# Side-chain swaps in a nanobody against glutaredoxin-4

The starting design is a 117-residue nanobody (VHH) that sits against a surface made mostly of loops on its target, the thioredoxin domain of monothiol glutaredoxin-4 from Schizosaccharomyces pombe.

Target sequence: SVEITFVEQFQEILQNGKEQIILLNFYAPWAAPCKQMNQVFDQFAKDTKNAVFLKIEAEKFSDIAESFDVNAVPLFVLIHGAKVLARISGANPQKLKAAIDEYIQ

Starting nanobody: QLQLVESGGGLVQAGGSLRLSCTASGSPDRSGWFRQGPGKEREFVASIDTSDGITYYVDSVKGRFTISRDNAKNTLYLQMNSLKSEDTAVYYCAAAQYSDDEVSFHWGKGTRVTVSS

Computed backbone of the complex, before any changes:
């Protein structure tokens, strides 16, 4: 997975990846459910070849988080061509896996 | 829905003091202050845990800023002393409510603090 470290990096990935499915992981590093799900997310990224997996620290990138209406973490957002396909709230590995299986491959 | 309203921002000379307030519509599990300076990313300033009262501060404000909470009024305070130009920012009240599988954020609209030399 790719950790977002500056806003222009995120914008470039979205611009260049319009034909790809992009899975966003909005998280807070101090939050226990996010720590759990970041490990799950990284493993799913290794197992999934047809999508881009991005990690975004919601408090640091507050403008990005606001544009996706992030009110709680962890939040996973599937997008394709600037369209949101699904939002998966909370630390639920099975629900995230199901969404990946439905929309990716 | 937890609502947060900040007040107390303004223009102040370097070396001066301001007290920020944040009134909450409920009692969050953790609350604090973040700030965003011109052209910068939002950064943590201070927090206080509602249950045990333990405070945390970013190093740059230690000894100058004091966070506190009035439990009866659901009001969070930030006392800012010995202000420096680098403290100029929009200050946001923030709160977190915990559940088993997620942490919800609540943010105020922010209050502007400008420190002039």
């Amino acid at each position: 997975s790719v950790e977002i470290t500056f806003v222009e990096q995120f914008q470039e990935i979205l611009q260049n990846g319009k034909e790809q499915i992009i899975l966003l992981n909005f998280y807070a590093p101090w939050a226990a459910p996010c720590k759990q799900m970041n490990q799950v997310f990284d493993q799913f990224a290794k197992d999934t070849k047809n999508a881009v997996f991005l990690k975004i620290e919601a408090e640091k990138f507050s403008d990005i988080a606001e544009s996706f209406d992030v009110n709680a973490v962890p939040l996973f957002v599937l997008i394709h061509g600037a369209k949101v396909l699904a939002r998966i709230s909370g630390a639920n590995p099975q629900k995230l896996k199901a969404a990946i299986d439905e929309y990716i491959q | 829905q937890l609502q947060l309203v900040e007040s107390g921002g303004g223009l102040v000379q370097a070396g001066g003091s301001l007290r920020l307030s944040c009134t909450a519509s409920g009692s969050p599990d953790r609350s604090g202050w973040f700030r965003q300076g011109p052209g910068k990313e939002r950064e943590f300033v201070a927090s206080i845990d509602t249950s045990d009262g333990i405070t945390y501060y970013v190093d740059s404000v230690k000894g100058r800023f004091t966070i506190s909470r009035d439990n009866a009024k659901n009001t969070l305070y930030l006392q800012m002393n010995s202000l420096k130009s680098e403290d100029t920012a929009v200050y946001y009240c923030a709160a977190a409510q915990y559940s088993d599988d997620e942490v919800s954020f609540h943010w105020g609209k922010g209050t502007r603090v400008t420190v002039s030399s």

All structures and effects on binding here are computed judgments of a predicted interface, not measurements. Numbering runs sequentially along each chain rather than by an antibody scheme, and residues are the nanobody's unless marked as the target's.

The third binding loop, CDR3, supplies most of the contact. D101, V103 and F105 form backbone hydrogen bonds with target A91, V73 and N71, respectively. R30, V103 and F105 gather around target W30, while in the framework F34 and W107 meet target E59 and E41 touches target K60. Each variant is built on the incumbent, the best design so far, and compared with it.

## A96->Y

A96, in CDR3, only grazes target W30. What does a tyrosine do here?

The variant ranks far better and becomes the incumbent. Y96 lies against target W30 and E59 and hydrogen-bonds to the latter. F105 trades those two residues for target N71, S104 reaches target A72, W107 reaches target S62, and V103 leaves target A31. In this setting, the ring probably helps by filling space that alanine leaves open.

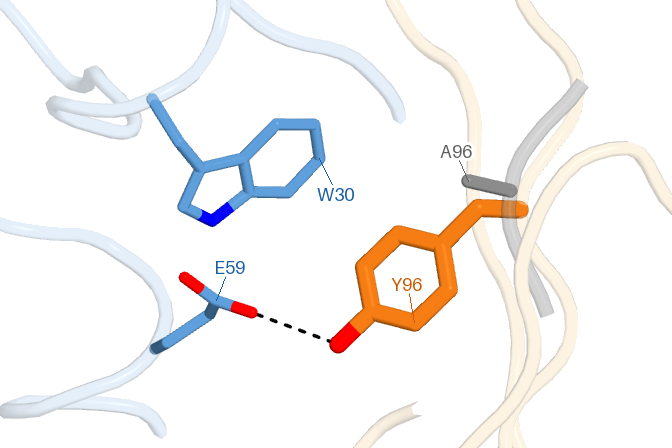
A96->Y beside target W30 and E59, with the old side chain gray, the new one orange and target residues blue. In every panel, a dashed line is a polar contact in that particular model; the text counts only contacts that most of the models share.

## D49->Y and F105->L

D49, in CDR2, has no lasting contact with the target, whereas F105 rests against target V70, N71, A72 and V73. How do tyrosine at 49 and leucine at 105 fare together?

The modelled interaction gets much stronger, and both swaps are carried forward. Y49 finds no steady partner, while L105 keeps the backbone bond to target N71 and touches target V73. E41 now meets target K60 and F61, and R42 exchanges a salt bridge with target E66 for a backbone bond with target K60. The recent contacts of S104 and W107 lapse. The smaller leucine may let the nanobody settle differently, but neither swap can be credited alone.

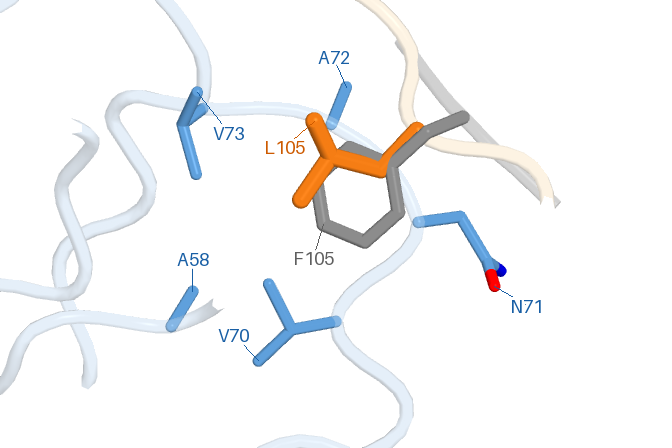
F105->L with target A58, V70, N71, A72 and V73.

## E102->Q

E102, in CDR3, leans on target A72. Does it matter if glutamine removes its charge?

The ranking is about the same, so E102 stays. Q102 makes the same contact, which suggests that the charge contributes little.

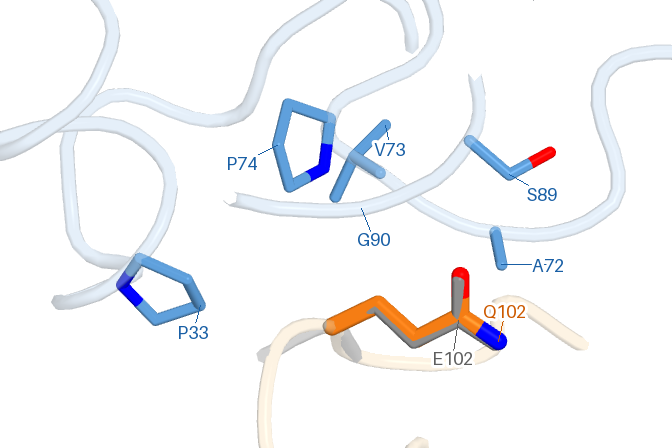
E102->Q near target P33, A72, P74 and G90.

## Y96->I and D100->L

Y96 contacts target W30 and E59, and D100, further along CDR3, brushes target P33. What follows when they become isoleucine and leucine?

This variant is expected to be a far weaker binder and is dropped. Its placement on the target is too uncertain for contacts to be read. Isoleucine branches close to the backbone and might fit poorly at 96, but either swap, or the pair, could be responsible.

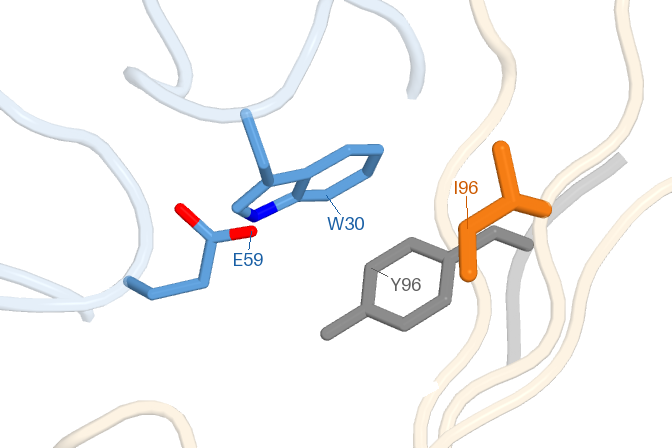
Y96->I with target W30 and E59.

## V103->I

V103 sits against target W30 and P33, its backbone bonded to target V73. What difference does isoleucine's extra carbon make?

Predicted binding hardly changes, and the incumbent stands. I103 keeps those contacts and adds target A31, so the site seems to accept a little more bulk without rewarding it.

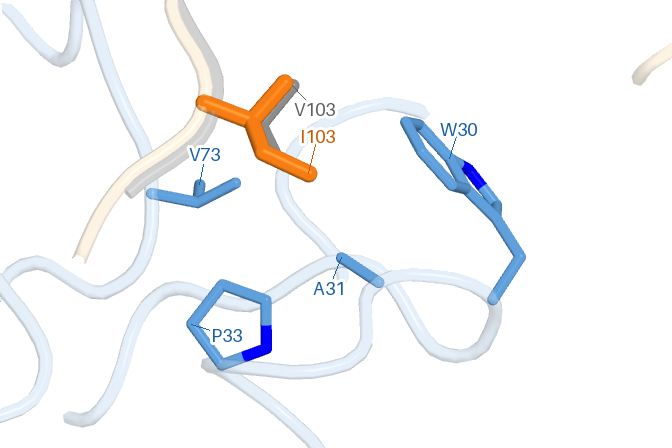
V103->I beside target W30, A31, P33 and V73.

## V103->L and S104->N

Next to V103 and its contacts with target W30 and P33, S104 skims target N71 and A72. How does the loop take leucine at 103 and asparagine at 104?

The pair ranks worse and is not kept. L103 touches target W30, A31 and V73 and retains its backbone bond, but loses target P33. N104 stays peripheral. Y98 moves from target W30 to target P33, D101 gains contacts at target G90 and A91, and E41 and R42 release target K60. Leucine's different branching may unsettle the fit, though asparagine could share the blame.

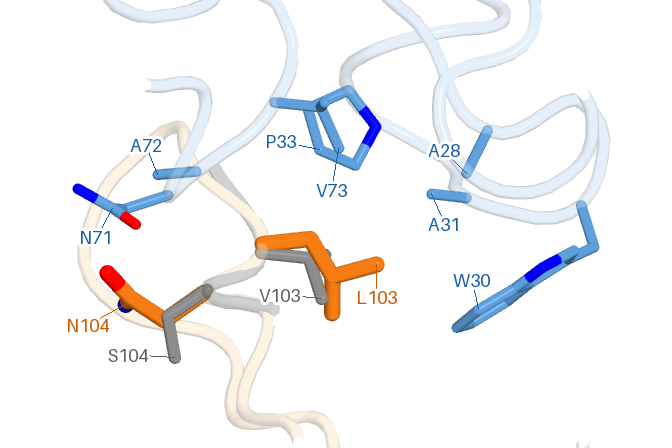
V103->L and S104->N near target W30, P33, N71, A72 and V73.

## D100->V

D100 has only glancing contact with target P33. What happens with a hydrophobic valine in its place?

Expected affinity stays level, and D100 remains. V100 makes no steady contact, so this position probably lies too far out for the swap to matter.

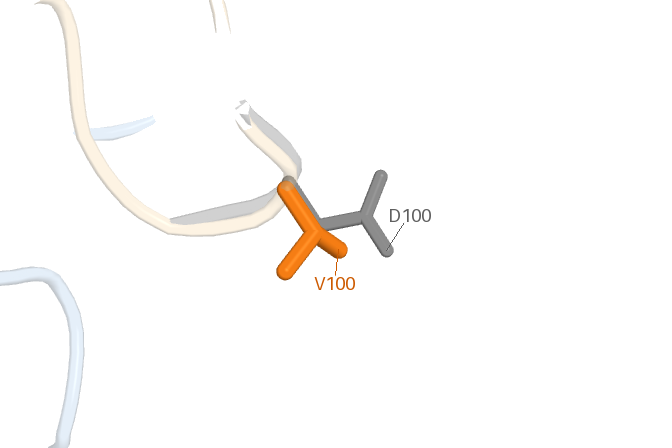
D100->V, with no target residue close enough to be drawn.

## Y98->F

Y98, in CDR3, rests on target W30. What comes of removing its hydroxyl?

The swap is expected to enhance affinity, and F98 joins the incumbent. It still rests on target W30, so the contacts do not explain the gain. One possibility is that a fully nonpolar ring is easier to bury beside the tryptophan.

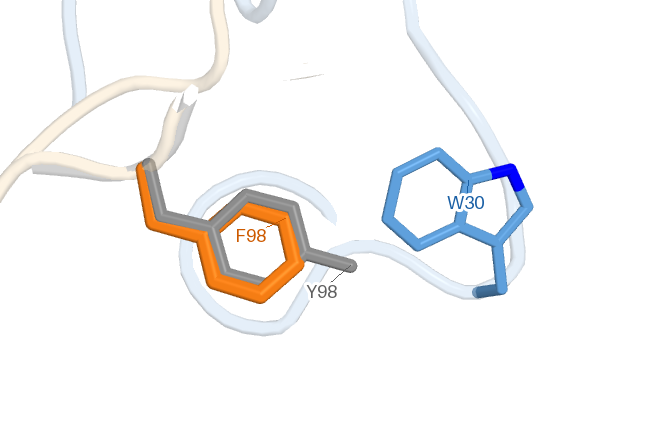
Y98->F next to target W30.

## D101->S

D101 lies against target A91 and shares a backbone hydrogen bond with it. How does the smaller, neutral serine compare?

The two rank about equally, leaving D101 in place. S101 loses the packing but keeps the hydrogen bond, which appears to be the more useful part of the contact.

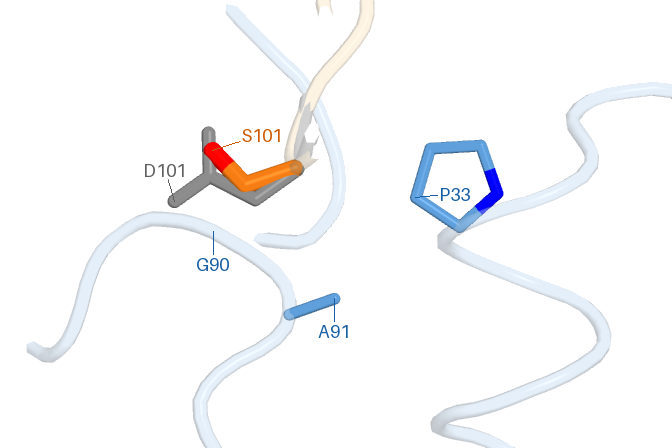
D101->S with target P33, G90 and A91.

## D101->Y and E102->G

D101 and E102 touch target A91 and A72, respectively. What if the first grows into tyrosine and the second shrinks to glycine?

The modelled interaction is about as strong as before, and neither swap is adopted. Y101 keeps the backbone bond, G102 only skirts target P33, V73 and P74, and V103 loses target P33. A main-chain bond needs no particular side chain, which may explain the tolerance.

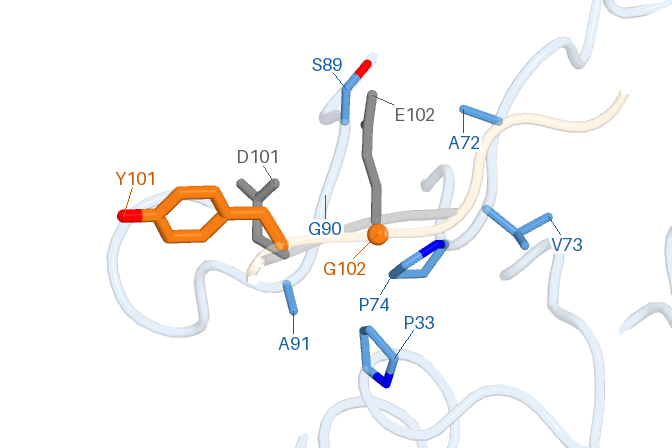
D101->Y and E102->G near target P33, A72, P74 and A91.

## L105->H

In the incumbent, L105 nestles against target N71 and V73, with a backbone bond to the former. How does histidine behave there?

It ranks far worse, so leucine stays. H105 keeps the bond and touches target E59 and V73. V103 gains target A31, but E41 loses target K60 and F61. A polar ring probably suits this largely nonpolar spot poorly and may disturb the framework's seating.

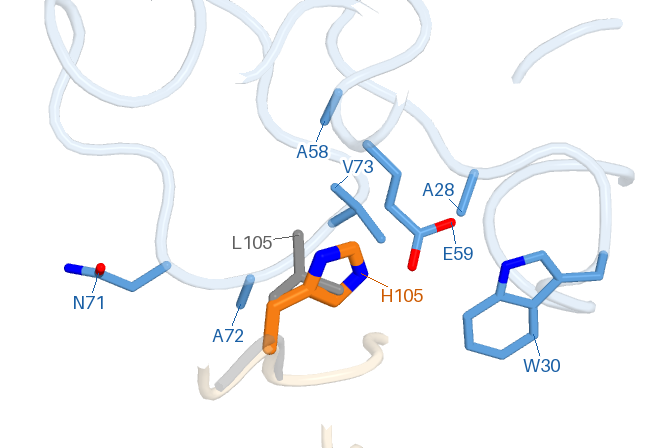
L105->H among target W30, A58, E59, N71 and V73.

## Y96->A

Y96 still lies against target W30 and E59, hydrogen-bonding to the glutamate. What does a return to alanine do now?

Predicted binding is essentially unchanged, and the incumbent keeps Y96. Both A96 and L105 touch target W30 in this variant, while E102 leaves target A72. Tyrosine's large early advantage has therefore faded, perhaps because L105 and F98 now let the loop enclose the tryptophan without it. A swap's value depends on the rest of the design.

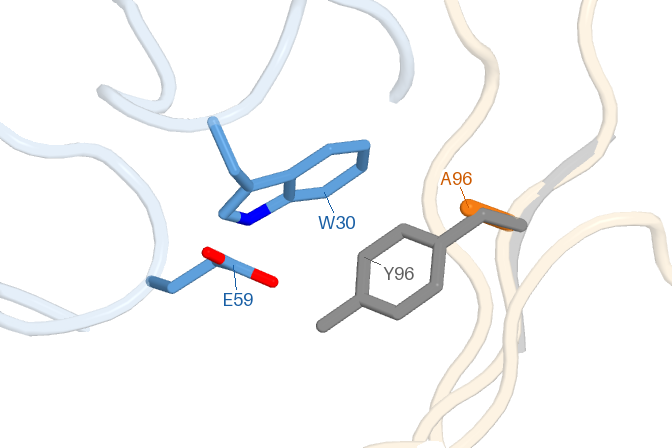
Y96->A beside target W30 and E59.

## L105->T

What happens when L105, packed against target N71 and V73, gives way to the shorter, more polar threonine?

The modelled interaction gets weaker, and the swap is set aside. T105 keeps the backbone bond and adds another hydrogen bond to the main chain of target N71, but leucine's packing is gone and E41 loses target K60. The extra bond apparently cannot replace the nonpolar contact.

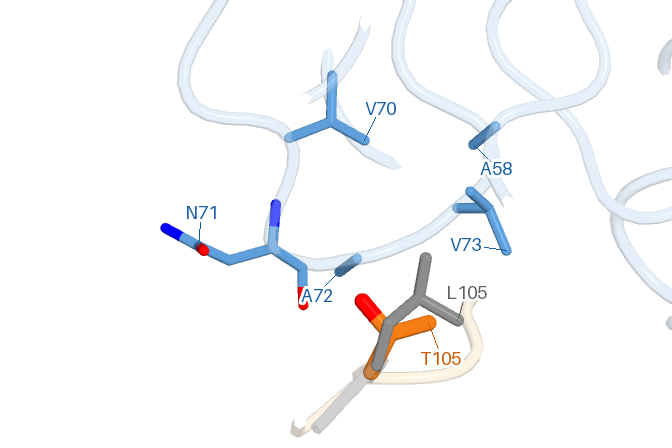
L105->T with target A58, V70, N71, A72 and V73.

## E102->L

E102 puts a charged side chain against target A72. How does a nonpolar leucine compare?

The variant ranks alongside the incumbent, which is retained. L102 touches target G90 as well as A72, to no evident benefit, again suggesting a permissive position.

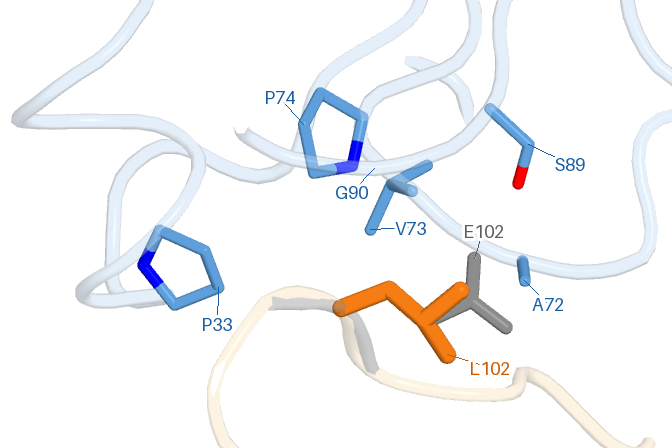
E102->L near target A72, P74, S89 and G90.

## D101->I and S104->Q

D101 contacts target A91, and S104 lies at the fringe of target N71 and A72. What do isoleucine at 101 and glutamine at 104 change?

Expected affinity barely moves, and the incumbent holds. I101 preserves both the packing and the backbone bond, and Q104 stays at the fringe. Neither side chain seems to be held tightly.

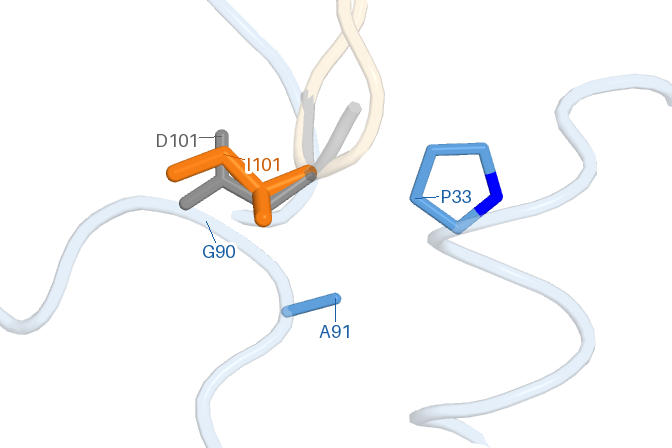
D101->I beside target P33, G90 and A91.

## R30->V

R30, in CDR1, lies against target W30. What is the effect of a short, hydrophobic valine?

The swap is expected to reduce affinity sharply, so R30 stays. V30 has no steady contact with the target. Arginine probably supplies the necessary reach, and its positive charge may attract the aromatic face in a cation–π interaction.

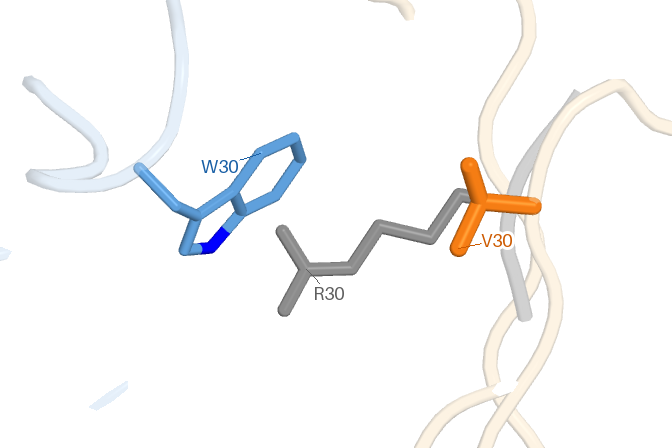
The nanobody's R30->V with target W30.

## R30->W and E102->V

R30 touches target W30, and E102 touches target A72. How does the nanobody fare with tryptophan at 30 and valine at 102?

It ranks far worse and is discarded. The nanobody shifts on the target, and its new tryptophan finds no lasting contact. V102 only brushes target A72 and its surroundings, while E41, D101 and V103 lose their packing with target F61, A91 and P33, respectively. Losing arginine is the likelier cause, given R30->V and the tolerance at 102, though this variant does not separate the swaps.

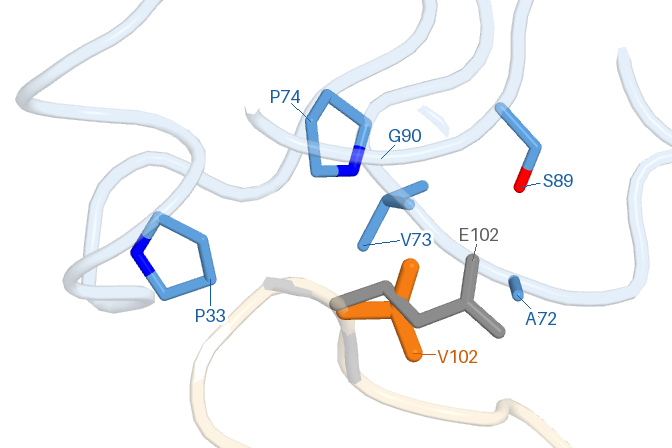
E102->V near target P33, A72, V73, P74, S89 and G90.

## What this target wants from a binder

The best design carries D49->Y, A96->Y, Y98->F and F105->L. It ranks far better than the start, and its interface is predicted with confidence.

Final nanobody: QLQLVESGGGLVQAGGSLRLSCTASGSPDRSGWFRQGPGKEREFVASIYTSDGITYYVDSVKGRFTISRDNAKNTLYLQMNSLKSEDTAVYYCAAYQFSDDEVSLHWGKGTRVTVSS

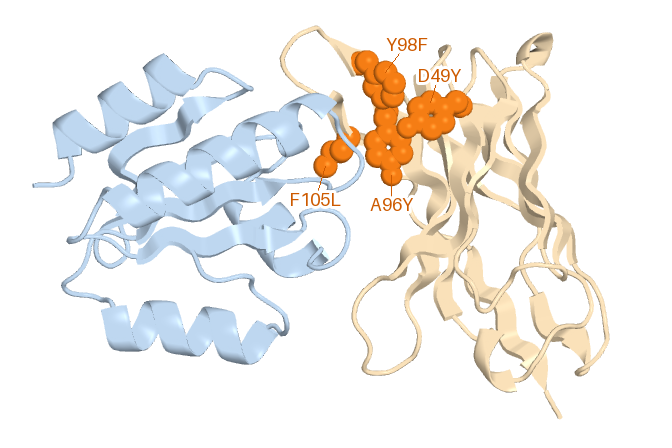
The final complex, with the target pale blue, the nanobody pale orange and side chains that differ from the start as orange spheres.

The predictions favor surrounding target W30 with arginine at 30, phenylalanine rather than tyrosine at 98, and valine or isoleucine at 103. Tyrosine at 96 spans target W30 and E59, although alanine does about as well in the final setting. At 105 they favor leucine against target V73. Its advantage over phenylalanine is seen only together with D49->Y.

Backbone hydrogen bonds from 101, 103 and 105 to target A91, V73 and N71 appear to anchor CDR3, while the side chains at 100, 101, 102 and 104 have room to vary. The framework adds F34 and W107 against target E59, and E41 and R42 along target K60 to S62.

The predictions argue against replacing R30, putting polar histidine or threonine at 105, pairing Y96->I with D100->L, or pairing V103->L with S104->N. Several poorer variants also loosen E41's hold on target K60 or F61, so the favored designs fit CDR3 to the target while keeping that framework contact seated.